Biochemist: Our target is a RelE/ParE family toxin from a Bacteroidales type II toxin-antitoxin system: MKVFIDKDVHASIEDFYDIALSIHRALDEQTVINKVNRLYEAMEALGHYARIYPLARLKKEWIEKEYREFICEDFHFAYQIYTLPDGQEIVRIHDACHSLIYHE

The starting design is a 94-residue minibinder: SAAGKVAKALYMYGRRRLVGRPASIDLEPLLSRVRGVDPGALRRAAREALREAERVVDAYLESGERDPSKLVAALRELDEIAQKFLREVRELAQ

Predicted structure:
Amino acid sequence: MKVFIDKDVHASIEDFYDIALSIHRALDEQTVINKVNRLYEAMEALGHYARIYPLARLKKEWIEKEYREFICEDFHFAYQIYTLPDGQEIVRIHDACHSLIYHE
Amino acid sequence: SAAGKVAKALYMYGRRRLVGRPASIDLEPLLSRVRGVDPGALRRAAREALREAERVVDAYLESGERDPSKLVAALRELDEIAQKFLREVRELAQ
């Protein structure tokens, strides 16, 4: 399936690691680079595995919107599968939140 | 390393641009800390790396394709540019 990533997903990832790098002296830039690369690889791979992950069960907003949820590198991603008018199925990733700021 | 800091700044600048985040770069404070290399050659290498990074970013943005496979490929190209810059600086230091 083709995957689309909302702007808010990019912002959540960049904002979290900008703060993390500013306050954690042990966290180096290369570690963040490697983690972010793995996040984008996982989002790319989601197009092959979109049906295996469950509906969200903890974050109220995601439960109400009936989003599916997957986890990679301590980030939680909210997404769903949509059928276009031509019958093509796509994946849209709506939101992302790091485990440290993720609310049940 | 000082040259490693330049390479990481180039990469992170390119990534911010790719994902639509506001980005600016000033490499001069970092370049001034690189020792044991001809300053002119260093700055020429840095300018070329930045031009290469800008070409990768502009191609991705102009394509209009926001497919994650294209984004991942662009991120890999940025990493390759950063690593090439580091190799060139190491060669200049010999």
């Amino acid at each position: 399936m083709k995957v689309f990533i909302d702007k808010d997903v990019h912002a959540s990832i960049e904002d979290f690691y900008d703060i993390a790098l500013s306050i954690h002296r042990a966290l180096d830039e290369q570690t963040v680079i490697n983690k972010v690369n793995r996040l984008y690889e996982a989002m790319e791979a989601l197009g092959h595995y979109a049906r295996i992950y469950p509906l969200a069960r903890l974050k109220k907003e995601w439960i109400e919107k009936e989003y599916r949820e997957f986890i990679c590198e301590d980030f939680h991603f909210a997404y769903q599968i949509y059928t276009l008018p031509d019958g093509q199925e796509i994946v849209r990733i709506h939101d992302a939140c790091h485990s440290l700021i993720y609310h049940e | 390393s000082a040259a490693g800091k330049v390479a990481k700044a180039l990469y992170m600048y390119g990534r911010r641009r790719l994902v639509g985040r506001p980005a600016s770069i000033d490499l001069e404070p970092l370049l001034s800390r690189v020792r044991g290399v001809d300053p002119g050659a260093l700055r020429r290498a840095a300018r070329e790396a930045l031009r290469e990074a800008e070409r990768v970013v502009d191609a991705y943005l102009e394509s209009g394709e926001r497919d994650p496979s294209k984004l991942v490929a662009a991120l890999r190209e940025l990493d390759e540019i950063a690593q090439k810059f580091l190799r060139e600086v190491r060669e200049l230091a010999q």

Where do they meet?

Structural biologist: Mainly along target helices, where Ile33, Val36 and Tyr40 offer hydrophobic surface among acidic residues such as Glu14, Asp18, Glu29, Glu41 and Glu44. The binder contributes helices 1 and 4 and a loop. All structures and outcomes here are computed predictions, not laboratory measurements.

Biochemist: With that design as the baseline, what does lysine in place of Val72 do?

Structural biologist: The mutant is far inferior by the score. Valine, on helix 4, rests against the target's Tyr40, Glu41 and Glu44; with lysine, the binder cannot be placed reliably. A long, charged side chain probably fits poorly here, despite the nearby acids.

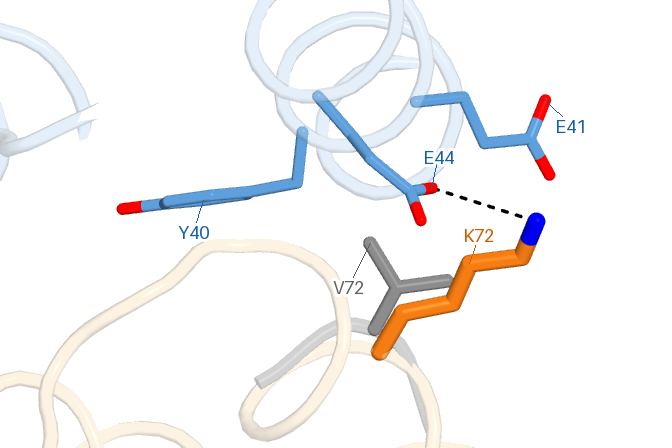
Lysine (orange) in place of Val72 (gray), with target Tyr40, Glu41 and Glu44 (blue). Here and below, any dashes link polar atoms that lie close in one sampled model; the text follows the consensus of the predictions, so the two can differ.

Biochemist: And glutamine in place of Arg16, on helix 1?

Structural biologist: That is inferior. A salt bridge to target Asp18 gives way to a hydrogen bond to target Glu14, and binder Met12 leaves target Ile33. This acidic patch seems to prefer a positive partner.

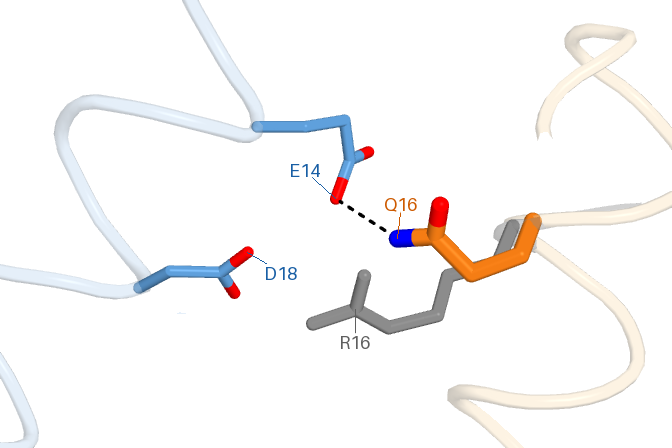
Glutamine in place of Arg16, with target Glu14 and Asp18.

Biochemist: What about threonine in place of Val19 together with tyrosine in place of Val72?

Structural biologist: Far inferior by the score, with no dependable binding arrangement. Val19 had touched the target's His10 and Glu14. Tyrosine may crowd the space Val72 filled, but either change could be responsible.

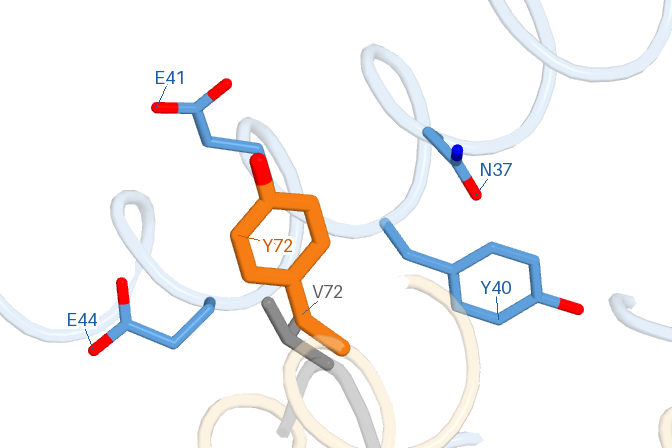
Tyrosine in place of Val72, with target Asn37, Tyr40, Glu41 and Glu44.

Biochemist: Lysine in place of Asp79, on helix 4?

Structural biologist: This mutant is far superior and becomes the baseline. Aspartate had no consistent partner, whereas lysine lies against the target's Ile33 and Asn37 and hydrogen-bonds to its Asn34. The binder also shifts, rearranging helix 1 contacts. Lysine's reach probably helps, as may its charge on this acidic target.

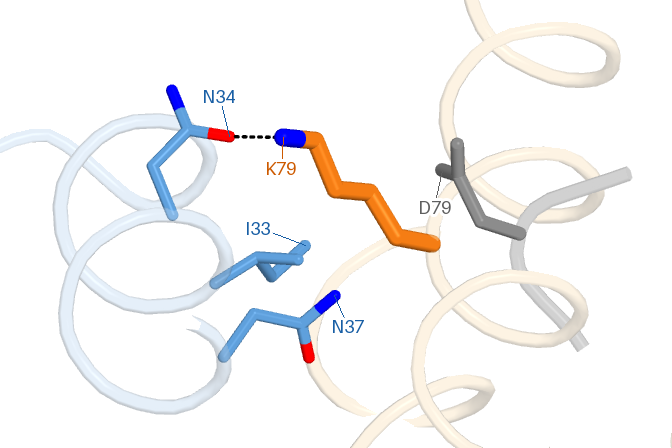
Lysine in place of Asp79, with target Ile33, Asn34 and Asn37.

Biochemist: How do phenylalanine in place of Lys8 and arginine in place of Val19 fare together?

Structural biologist: By the score, they are far inferior. Phenylalanine keeps lysine's contacts with target Leu21 and Glu29 and adds Val32 and Ile33, while arginine gains a salt bridge to target Glu14. However, binder Arg21 loses its packing against target His10, Ala11 and Glu14. Disturbing that loop may outweigh the gains, though neither change is isolated.

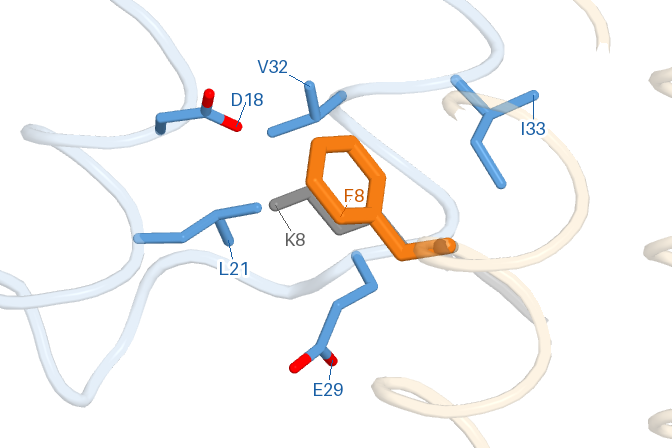
Phenylalanine in place of Lys8, with target Asp18, Leu21, Glu29, Val32 and Ile33.

Biochemist: Aspartate in place of Arg76?

Structural biologist: It is inferior by a wide margin. Arginine forms a salt bridge from helix 4 to target Glu41. Aspartate hydrogen-bonds to target Asn37 but puts a negative charge beside that glutamate, which presumably repels it.

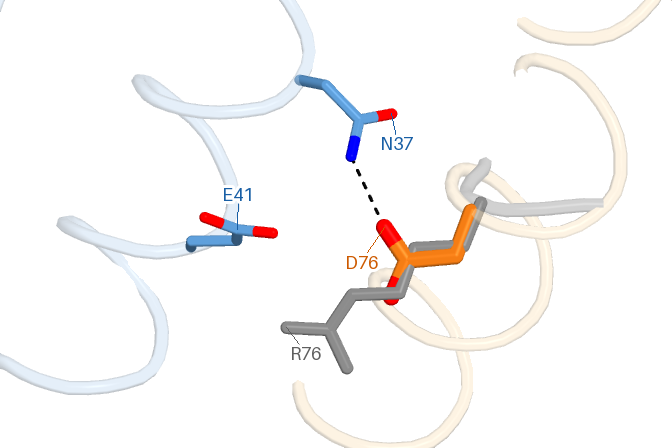
Aspartate in place of Arg76, with target Asn37 and Glu41.

Biochemist: What happens with threonine in place of Lys79?

Structural biologist: The score rates it far inferior. Threonine only grazes target Asn37, losing lysine's contacts with Ile33 and Asn34, and binder Arg15 loses hydrogen bonds too. Threonine is probably too short to span the gap.

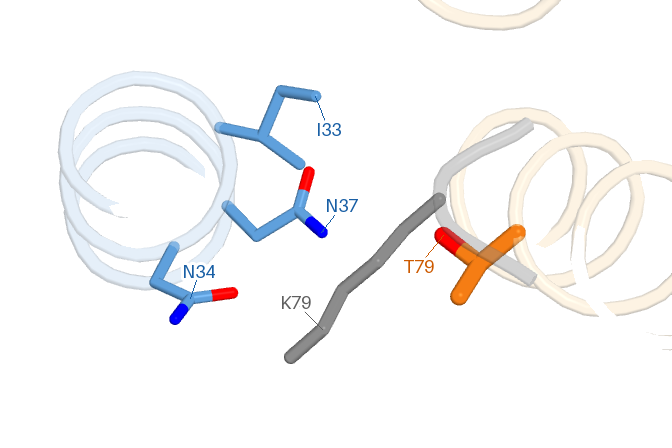
Threonine in place of Lys79, with target Ile33, Asn34 and Asn37.

Biochemist: And tyrosine in place of Lys8?

Structural biologist: Superior by the score, so it is carried forward. Tyrosine retains contact with the target's Leu21 and Glu29, reaches its Val32 and hydrogen-bonds to its Asp18. A ring tipped with a hydroxyl seems to suit this hydrophobic patch with an acidic edge.

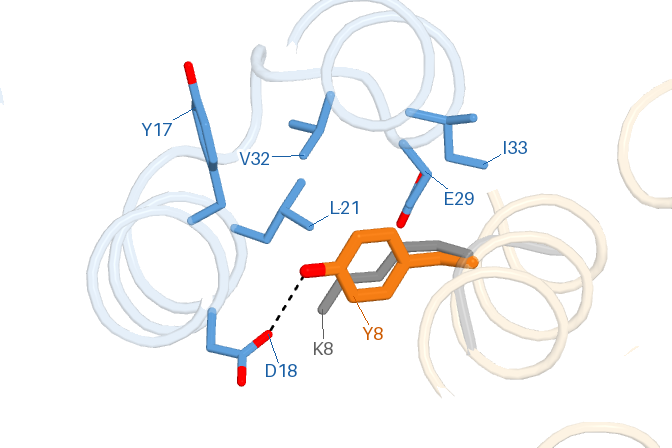
Tyrosine in place of Lys8, with target Asp18, Leu21, Glu29 and Val32.

Biochemist: Phenylalanine in place of Tyr11, one helical turn along?

Structural biologist: It is about level, and the baseline stays. The ring still covers target Ile33, Val36 and Asn37, so the lost hydrogen bond to Asn37 appears dispensable.

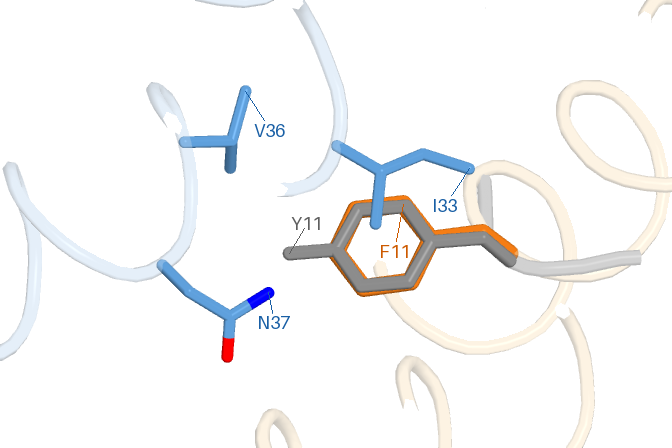
Phenylalanine in place of Tyr11, with target Ile33, Val36 and Asn37.

Biochemist: What of aspartate in place of Ser69, early in helix 4?

Structural biologist: The score hardly moves, so serine remains. Either residue touches target Glu44. Elsewhere, binder Asp67 gains a salt bridge to target Lys2 while binder Lys79 loses its bond to target Asn34, possibly an even trade.

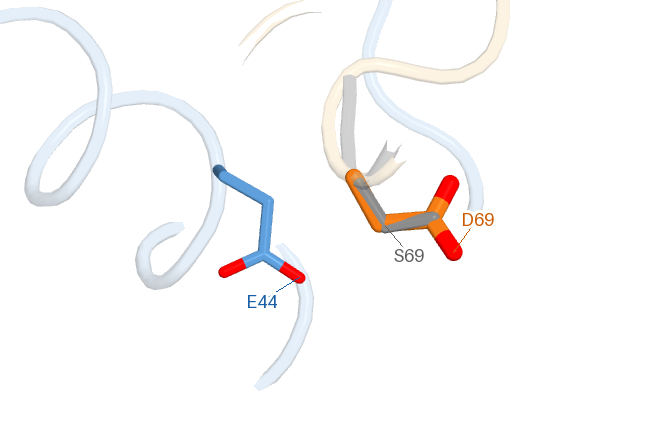
Aspartate in place of Ser69, with target Glu44.

Biochemist: Asparagine in place of Tyr11?

Structural biologist: Comparable by the score, and not kept. Of tyrosine's target partners, asparagine retains only Ile33. Binder Arg15 also gives up polar contacts while gaining target Val36. The contacts don't explain why these losses cost so little.

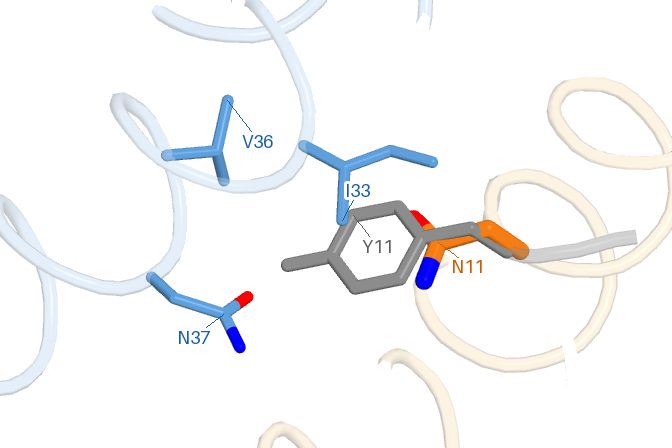
Asparagine in place of Tyr11, with target Ile33, Val36 and Asn37.

Biochemist: How about lysine in place of Gly4 with phenylalanine in place of Arg15, both on helix 1?

Structural biologist: The pair is superior by the score and joins the baseline. Glycine scarcely reached target Glu29; lysine leans on it and forms a salt bridge with target Asp28. Phenylalanine gives up arginine's polar bonds to the target's His10, Glu14 and Tyr40, and sits against its Val36 and Tyr40. Charge pairing, hydrophobic packing or both could account for the gain.

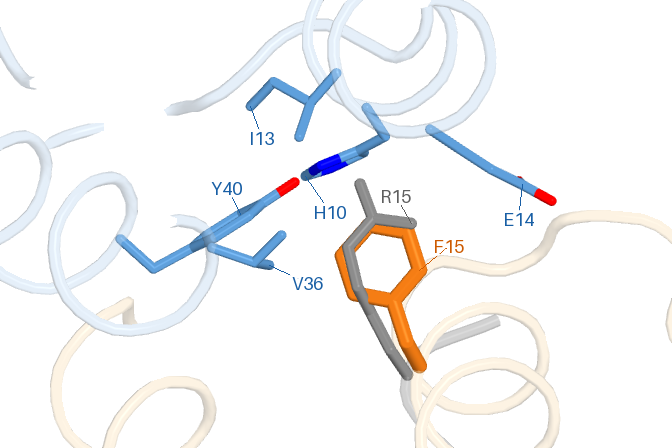
Phenylalanine in place of Arg15, with target His10, Glu14, Val36 and Tyr40.

Biochemist: Asparagine in place of Tyr11, now with leucine in place of Lys79?

Structural biologist: That combination is far inferior. Asparagine touches only target Ile33 and leucine only target Asn37, and both former side-chain hydrogen bonds disappear. The earlier single changes cast suspicion on losing Lys79, but the baseline has since changed, so the cause is uncertain.

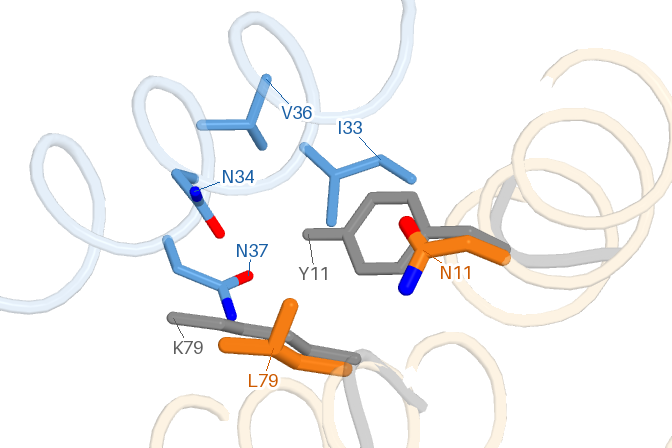
Leucine in place of Lys79 and asparagine in place of Tyr11, with target Ile33, Asn34, Val36 and Asn37.

Biochemist: Tyrosine in place of Leu86, farther along helix 4?

Structural biologist: Roughly equal by the score; leucine stays. Its contact with target Gln30 goes and tyrosine finds no lasting partner, suggesting that contact matters little.

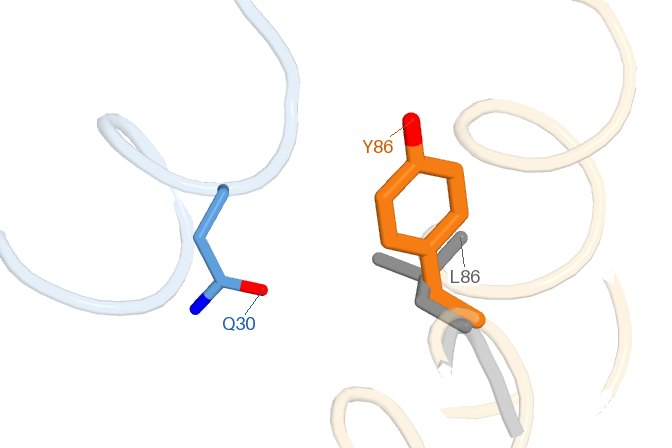
Tyrosine in place of Leu86, with target Gln30.

Biochemist: And lysine in place of Met12?

Structural biologist: Essentially a tie, so methionine remains. Both touch target Glu14, and lysine adds salt bridges to it and to target Asp18. Binder Arg21 loses some packing, however, which may offset them.

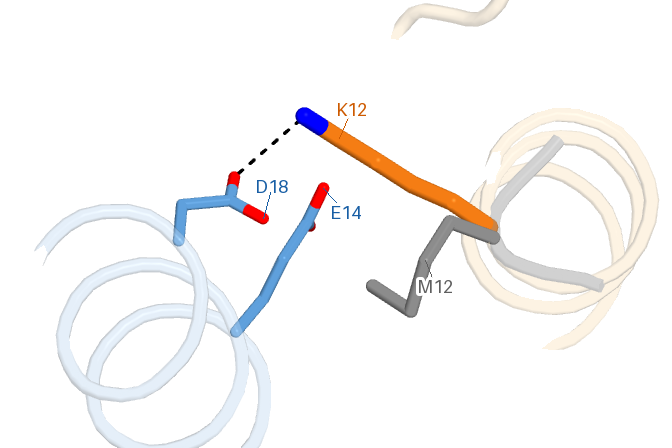
Lysine in place of Met12, with target Glu14 and Asp18.

Biochemist: Arginine in place of Leu86?

Structural biologist: It is on a par with the baseline, which stands. Arginine merely brushes target Gln30, where leucine packed, again suggesting a tolerant edge position.

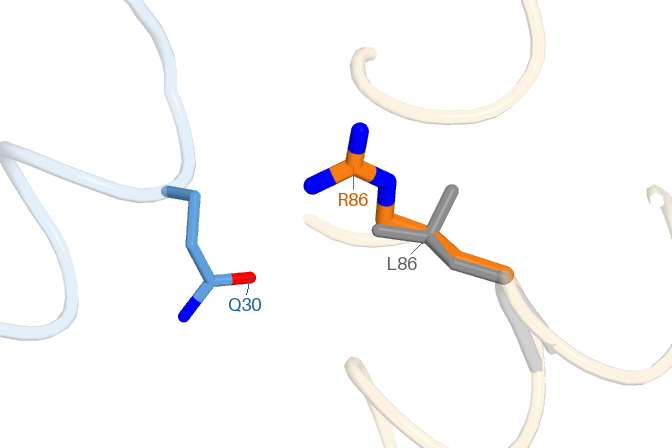
Arginine in place of Leu86, with target Gln30.

Biochemist: What about glutamate in place of Arg21 with serine in place of Leu75?

Structural biologist: By the score, this mutant is far inferior. The binder's loop loses salt bridges to target Glu14 and Asp15 and brings a like charge near Glu14. On helix 4, serine hydrogen-bonds to target Asn37 but lacks leucine's packing against target Tyr40. Both changes plausibly hurt.

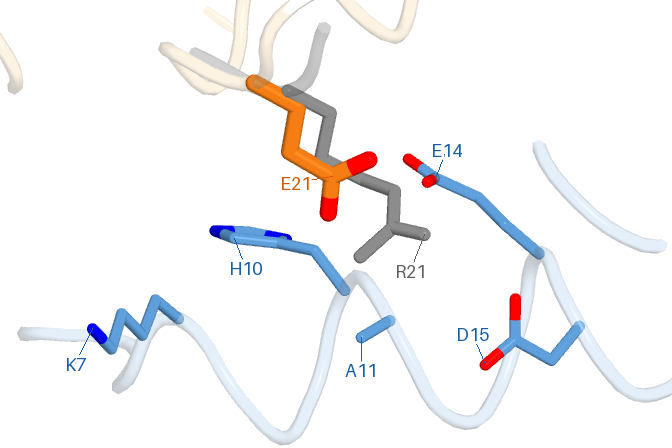
Glutamate in place of Arg21, with target His10, Ala11, Glu14 and Asp15.

Biochemist: And threonine in place of Leu75?

Structural biologist: Inferior, so leucine is retained. The backbone hydrogen bond to target Asn37 survives, but contact with target Tyr40 goes, and binder Ser69 leaves target Glu44. A larger hydrophobic side chain seems needed to reach that ring.

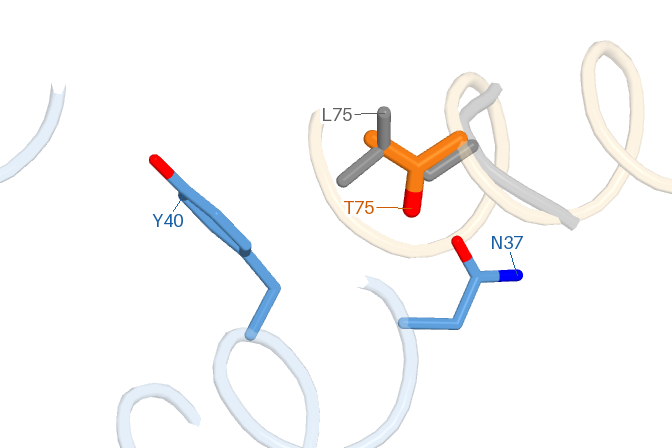
Threonine in place of Leu75, with target Asn37 and Tyr40.

Biochemist: Which design comes out best overall?

Structural biologist: The one with lysine in place of Gly4, tyrosine in place of Lys8, phenylalanine in place of Arg15 and lysine in place of Asp79. It is far superior to the start by the score, and its interface is confidently predicted. Its sequence is: SAAKKVAYALYMYGFRRLVGRPASIDLEPLLSRVRGVDPGALRRAAREALREAERVVDAYLESGERDPSKLVAALRELKEIAQKFLREVRELAQ

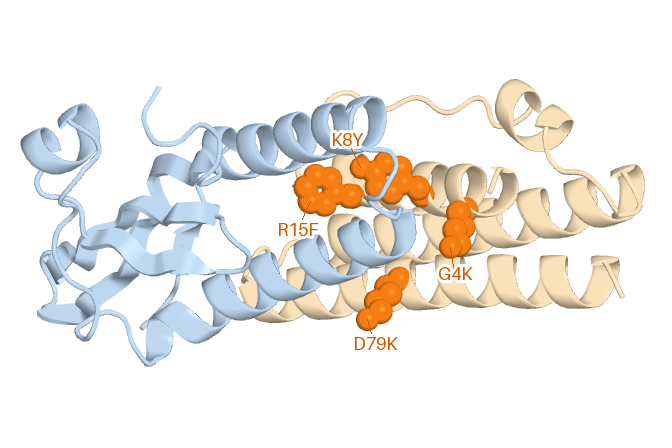
The final complex, with the target pale blue, the binder pale orange and side chains that differ from the start as orange spheres.

Biochemist: So what does this target want from a binder?

Structural biologist: The predictions favor hydrophobic packing bordered by positive charge. On binder helix 4, that means compact Val72 and nonpolar Leu75 against target Tyr40, Arg76 beside target Glu41, and a long Lys79 reaching target Ile33, Asn34 and Asn37. On helix 1, they favor Tyr8 across target Leu21 and Val32, Arg16 near the target's acids and, as a pair, Lys4 and Phe15. The loop's Arg21 probably helps too.

Binder positions 11, 12, 69 and 86 tolerate the single changes tried, and extra salt bridges do not guarantee a gain. The predictions argue against acids facing target Glu41 or Glu14, long or bulky residues at binder position 72, and short polar ones at 75 or 79.